Researcher: A tryptophan stands out at this site, on a helix beside a strand of the target, a nucleotidyltransferase from Bacillaceae. The target sequence is: MIIPKNVNDQIVEISQKSPCIKKVVLFGSRAYGDNKERSDIDLAVFAPEISQREWAKFIELIDESLETLLKIDLVLWETAPEKLKEEIKKCHYVLYEK

The starting binder is this nanobody: QVQLVESGGGSVQAGGSLRLSCAASGNTSSLSNSGWFRQGPGKEREGVASILIPVGKAYYTDSVKGRFTISQDNAKNTIYLQMNSLKPEDTAMYFCAGTNALFHSIDNPAYYAYWGRGTQVTVSS

Modeller: Every structure and binding effect here is computed, and none is measured. Numbering runs sequentially along each chain, without an antibody scheme. That tryptophan is the target's Trp55. The binder's CDR2 meets its helix, while CDR3 pairs backbone to backbone with the strand at the target's Leu74 and Leu76. Each step is compared with the working design, the best so far.

Researcher: In CDR3, Ile106 just grazes the target's Lys71 and Asp73. Does Ile106→Thr improve the fit?

Modeller: No, predicted binding worsens. The threonine hydrogen-bonds to Lys71, but contacts with the target's Gln52, Ile59 and Val75 disappear elsewhere. Isoleucine may help shape the loop. It stays.

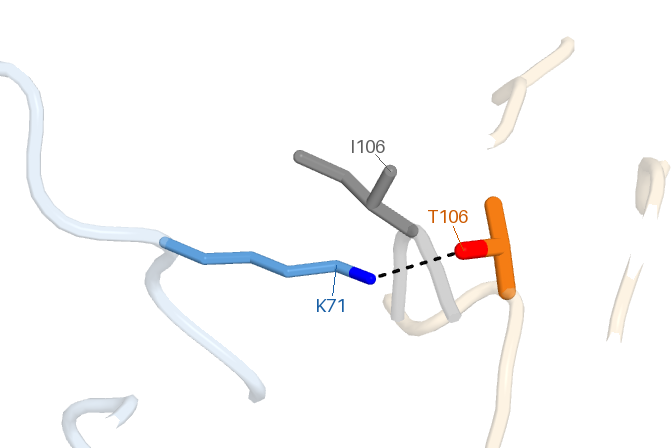
Ile106→Thr near the target's Lys71, with the old side chain gray, the new one orange and target residues blue. Each close-up shows one of several predicted models, with close polar atoms joined by dashes; the description keeps to bonds found in a majority of the models.

Researcher: The binder's Val55, in CDR2, rests against the target's Gln52 and makes a backbone hydrogen bond to it. Val55→Ala: gain, loss or wash?

Modeller: A large predicted loss, with no reliable bound arrangement. Alanine removes both methyl branches, which may be needed to seat CDR2. We keep valine.

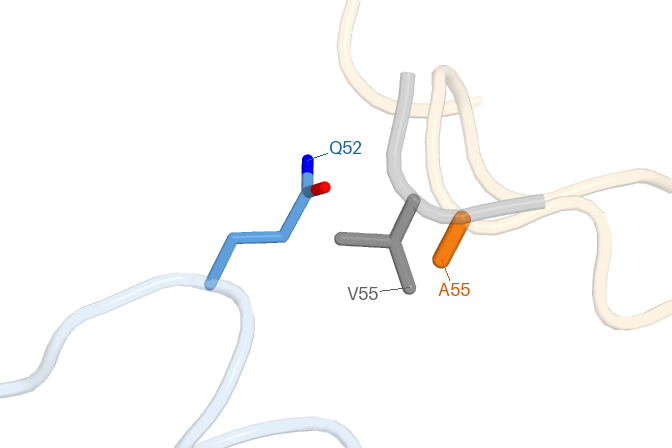
Val55→Ala beside the target's Gln52.

Researcher: His104 in CDR3 touches the target's Ile59, Asp63 and Leu74, hydrogen-bonding to Asp63 and pairing backbones with Leu74. What does His104→Tyr do?

Modeller: Predicted binding is about unchanged. Tyrosine keeps those hydrogen bonds and lies against Ile59 and Leu74, so another ring with a donor seems acceptable. Histidine stays.

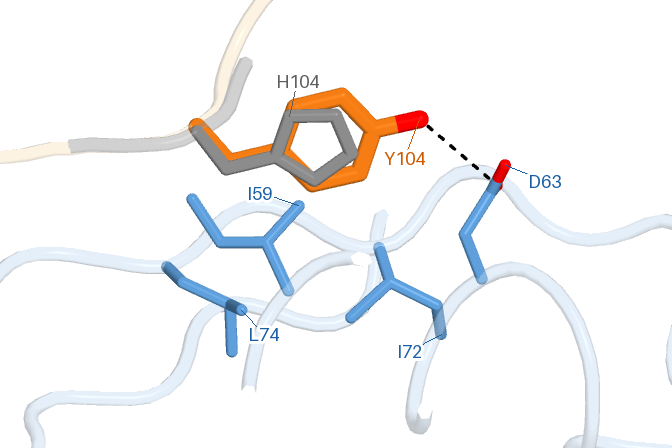
His104→Tyr among the target's Ile59, Asp63, Ile72 and Leu74.

Researcher: The binder's Tyr59, in CDR2, leans on the target's Ile59, and Ile106 skims Lys71 and Asp73. Before I order Tyr59→Phe/Ile106→Leu, does it hurt?

Modeller: Yes, binding is expected to suffer. Phenylalanine still meets Ile59 and leucine brushes Lys71, but the binder's Lys57 loses its salt bridge to the target's Glu60. I can't separate the two mutations, and neither is kept.

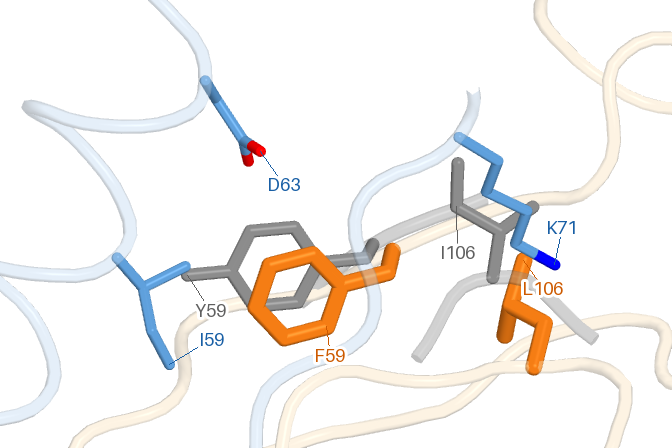
Tyr59→Phe/Ile106→Leu with the target's Ile59, Asp63 and Lys71.

Researcher: Back to the binder's Val55, against the target's Gln52. Should I worry about Val55→Thr?

Modeller: Yes, binding is predicted to be far worse, again without a dependable pose. Threonine has valine's shape but swaps a methyl for a hydroxyl. Taken with alanine, that suggests the position needs both bulk and nonpolar character. Valine remains.

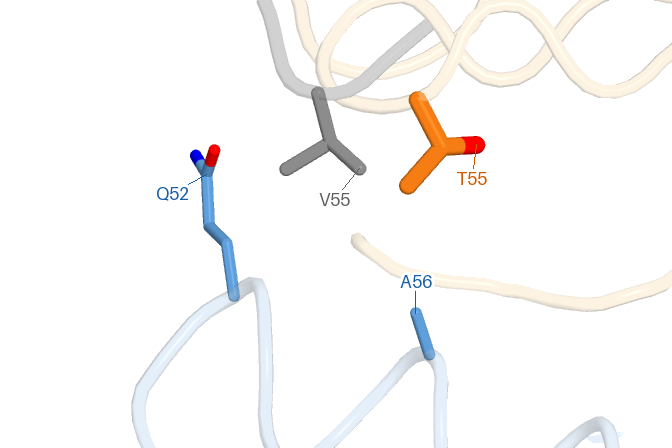
Val55→Thr near the target's Gln52 and Ala56.

Researcher: Pro54 in CDR2 hardly reaches the target's Gln52, and Ala101 in CDR3 touches its Thr79. Does Pro54→Glu/Ala101→Met improve complementarity?

Modeller: Yes, predicted binding improves, and both mutations enter the working design. Glu54 lies against Gln52 with a backbone hydrogen bond, while Met101 reaches the target's Val75, Ala80, Pro81 and Leu84, a nonpolar patch suited to a long, flexible side chain. The binder's Lys57 lets go of Glu60, and its Ile53 loses a backbone bond to Gln52. Either mutation, or both, could account for the gain.

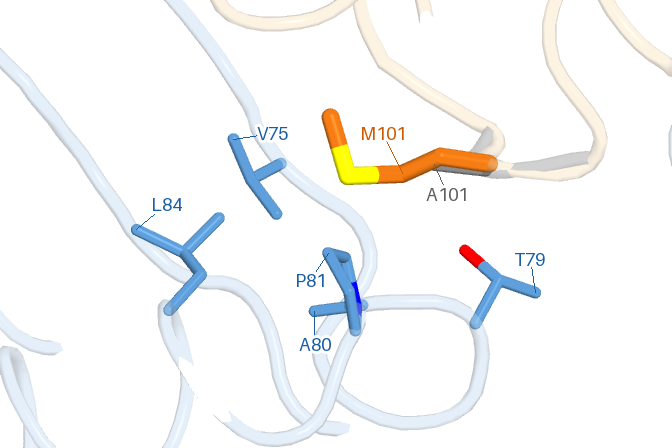
Ala101→Met with the target's Val75, Thr79, Ala80, Pro81 and Leu84.

Researcher: Asn100 in CDR3 has only marginal contact with the target's Thr79. Quick check on Asn100→Gln?

Modeller: A predicted wash. The longer amide is just as peripheral, so it probably has little to offer. Asparagine stays.

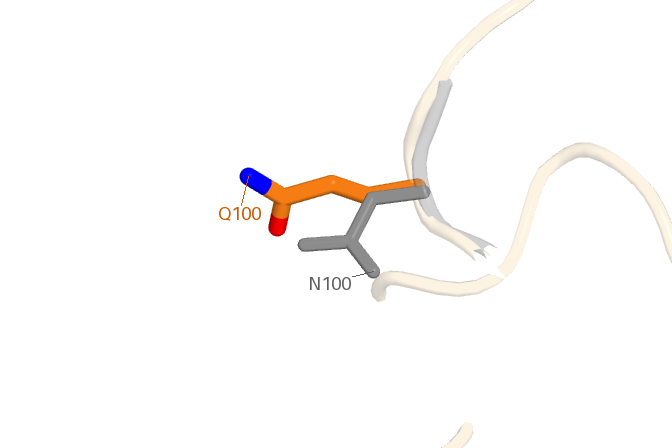
Asn100→Gln, with no target residue close enough to be drawn.

Researcher: The binder's His104 hydrogen-bonds to the target's Asp63, and Ser105 to its Asp73. What follows from His104→Arg/Ser105→Asp?

Modeller: Predicted binding becomes much weaker, so both are dropped. Arg104 forms a salt bridge with Asp63, and Asp105 with the target's Lys71, but Asp105 also sits close to the negative Asp73. Repulsion replacing a hydrogen bond is a plausible cause, though arginine may share the blame.

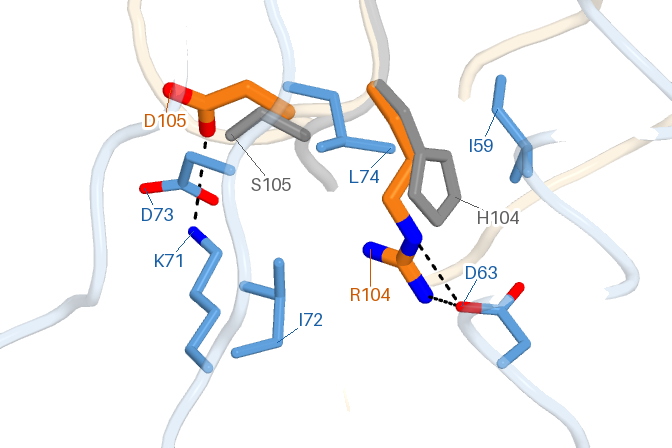
His104→Arg/Ser105→Asp with the target's Ile59, Asp63, Lys71, Ile72, Asp73 and Leu74.

Researcher: Ser32 in CDR1 lightly brushes the target's Gln52. Would ordering Ser32→Asn cost me binding?

Modeller: No, it is predicted to help, and it joins the working design. Asparagine also only brushes Gln52, so the contacts don't explain the gain.

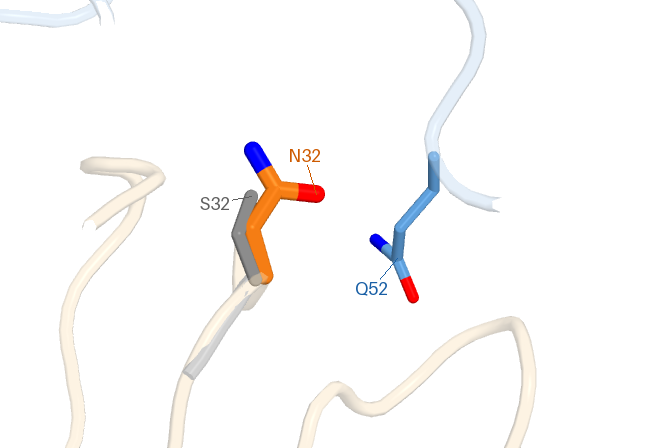
Ser32→Asn near the target's Gln52.

Researcher: The binder's Glu54 lies against the target's Gln52, and His104 bonds to Asp63 and Leu74. Could Glu54→Thr/His104→Trp wreck binding?

Modeller: Yes, the prediction is far worse. Thr54 adds a hydrogen bond to Gln52, and Trp104 keeps the packing and backbone pairing but loses the bond to Asp63. The binder's Leu52 also slips off Gln52. The bulky indole may place its donor poorly, although the pair prevents firm attribution. Neither goes forward.

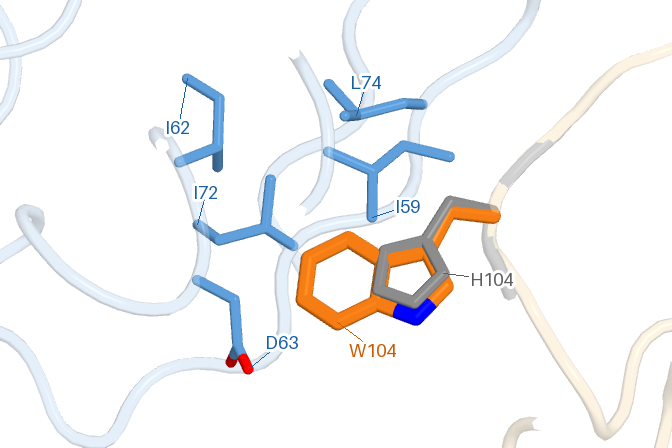
His104→Trp among the target's Ile59, Ile62, Asp63, Ile72 and Leu74.

Researcher: The binder's Ile106 now has no consistent target contact. Does Ile106→Thr improve the fit in this setting?

Modeller: No, computed binding worsens again. Threonine only skims the target's Lys71, and the binder's Ser105 stops nestling against Asp73. That fits an indirect role for isoleucine in supporting CDR3, and we retain it.

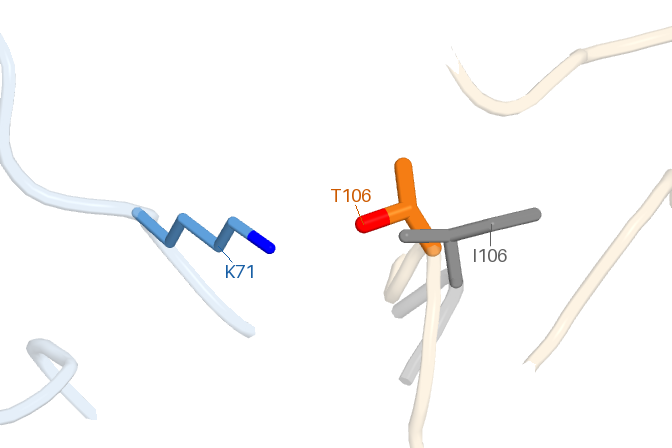
Ile106→Thr beside the target's Lys71.

Researcher: The binder's Met101 covers the target's Val75, Ala80, Pro81 and Leu84. Is Met101→Leu a gain, a loss or a wash?

Modeller: A predicted loss. Leucine holds Val75 and Ala80 but misses Pro81 and Leu84. Both side chains are hydrophobic, so methionine's reach probably matters. It stays.

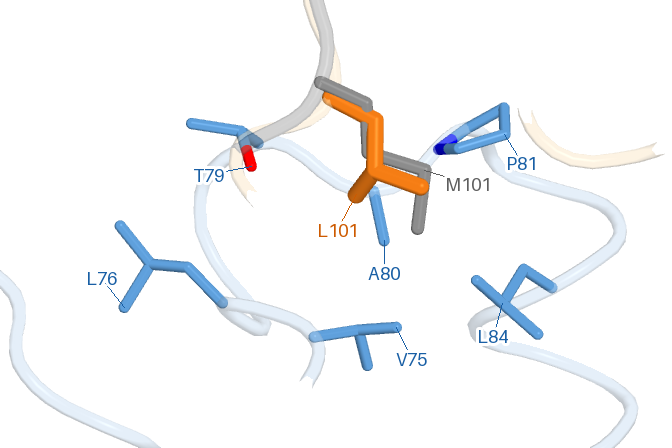
Met101→Leu with the target's Val75, Leu76, Thr79, Ala80, Pro81 and Leu84.

Researcher: In CDR3, His104 bonds to the target's Asp63, and Tyr111 rests on its Val75 and Leu84. What is the consequence of His104→Tyr/Tyr111→Phe?

Modeller: Modelled binding becomes weaker, and neither is adopted. This time Tyr104 makes no hydrogen bond to Asp63, while Phe111 touches Asp73 and Val75 but leaves Leu84. Tyr104 alone was neutral in an earlier design, so the cost could come from phenylalanine, the combination or the changed background.

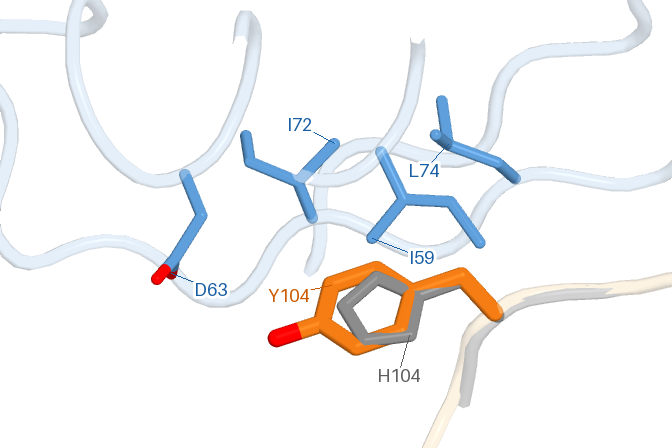
His104→Tyr with the target's Ile59, Asp63, Ile72 and Leu74.

Researcher: Phe103 in CDR3 sits against the target's Val75. If Phe103→Ile goes on the order sheet, does binding suffer?

Modeller: No, it is expected to improve, and the working design takes it. Isoleucine keeps the Val75 contact and gains a backbone hydrogen bond to the target's Trp55. Beta-branched residues favor extended backbones, which may help this segment settle along the target's strand.

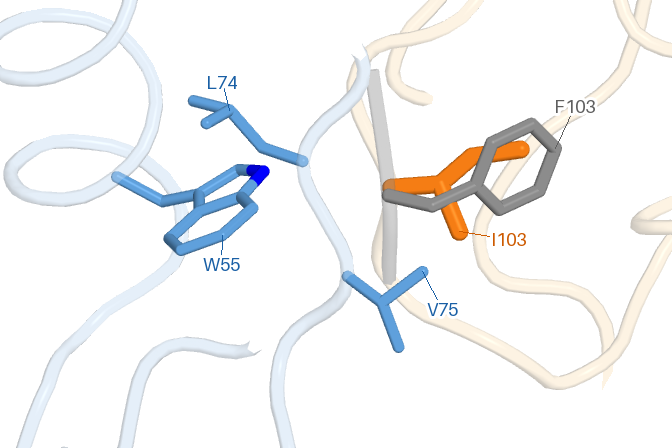
Phe103→Ile with the target's Trp55, Leu74 and Val75.

Researcher: In CDR3, Leu102 nestles among the target's Gln52, Trp55 and Leu76, with backbone bonds to Leu76 and Thr79. Asn108 grazes its Asp73. Should Leu102→Gln/Asn108→Met worry me?

Modeller: Yes, predicted binding is far worse, and no trustworthy pose emerges. A polar amide in that largely nonpolar pocket is the likelier problem, but Met108 isn't tested separately. Both are discarded.

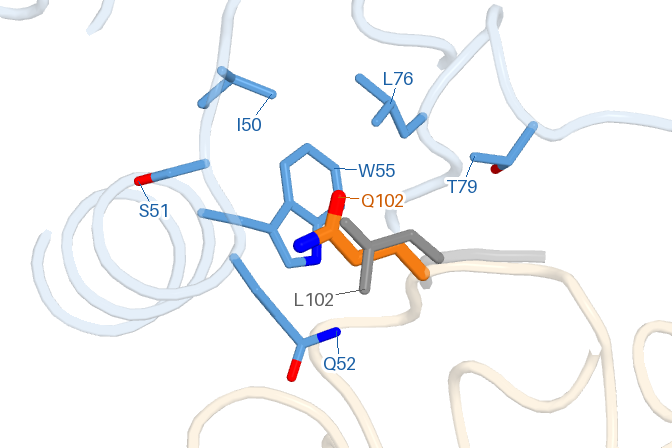
Leu102→Gln laid onto the earlier design's pose, with the target's Ile50, Ser51, Gln52, Trp55, Leu76 and Thr79.

Researcher: The binder's Glu54 contacts the target's Gln52, and Leu102 occupies the pocket by Trp55. Does Glu54→Gln/Leu102→Met make a better match?

Modeller: No, predicted binding is essentially level. Both replacements preserve their contacts, and the binder's Asn32 gains hydrogen bonds to Gln52. Unless the effects cancel, position 54 needs no charge and the pocket accepts another hydrophobic chain. The working design stands.

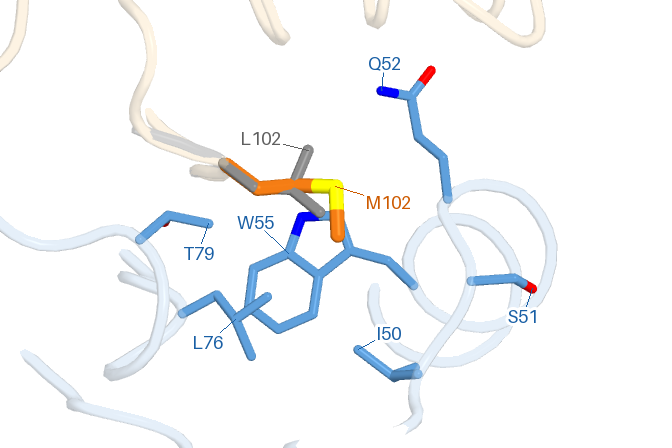
Leu102→Met with the target's Ile50, Ser51, Gln52, Trp55, Leu76 and Thr79.

Researcher: The binder's Tyr111 now lies against the target's Asp73 and Val75. Tyr111→Pro: gain, loss or wash?

Modeller: A wash, by the prediction. Proline makes no lasting target contact, while the binder's Asp107 comes to rest against the target's Lys71. The aromatic ring may be dispensable, or that new contact may compensate. Tyrosine stays.

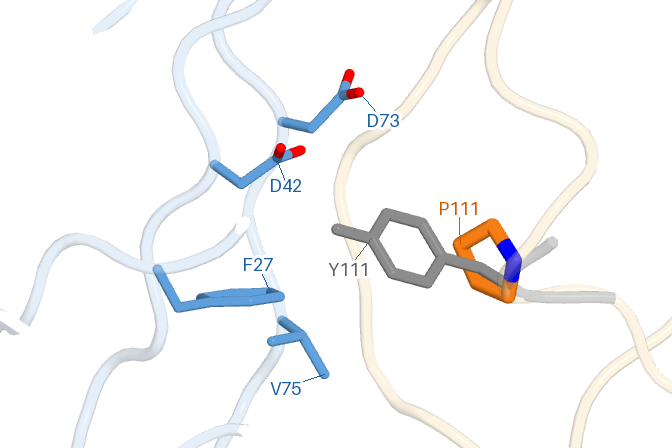
Tyr111→Pro with the target's Phe27, Asp42, Asp73 and Val75.

Researcher: Which design comes out best overall?

Modeller: The one carrying Ser32→Asn/Pro54→Glu/Ala101→Met/Phe103→Ile. It is predicted to bind far better than the start, with a confidently modelled interface. Its sequence is: QVQLVESGGGSVQAGGSLRLSCAASGNTSSLNNSGWFRQGPGKEREGVASILIEVGKAYYTDSVKGRFTISQDNAKNTIYLQMNSLKPEDTAMYFCAGTNMLIHSIDNPAYYAYWGRGTQVTVSS

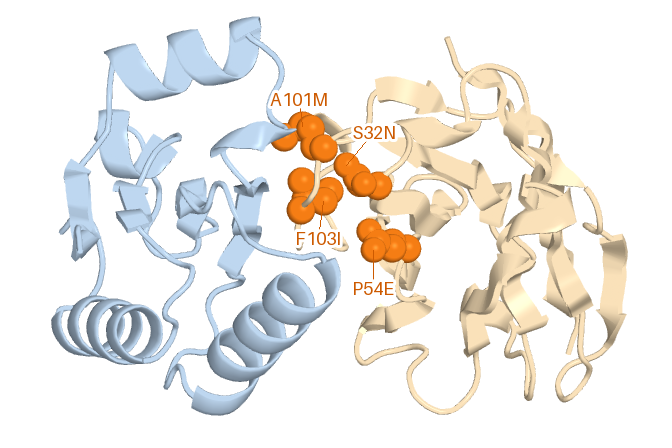
The final complex, target pale blue and binder pale orange, with side chains that differ from the start as orange spheres.

Researcher: So what does this target want from a binder?

Modeller: The predictions favor a CDR3 that pairs its backbone with the target's Leu74 and Leu76. Along it, they favor long, nonpolar methionine at 101 reaching the target's Pro81 and Leu84, leucine or perhaps methionine at 102 beside Trp55, and isoleucine over phenylalanine at 103. Position 104 suits a moderately sized ring that hydrogen-bonds to the target's Asp63, and 105 a small, neutral donor for its Asp73. Ile106 is worth keeping despite its scant contact.

Around the target's Gln52, they favor valine at binder position 55, glutamate or perhaps glutamine at 54, and asparagine at 32. Positions 100 and 111 look more forgiving. They disfavor shrinking Val55 or making it polar, threonine at 106 and leucine at 101. On the weaker evidence of paired mutations, they also argue against a polar side chain at 102, tryptophan or arginine at 104, and a negative charge at 105 next to the target's Asp73.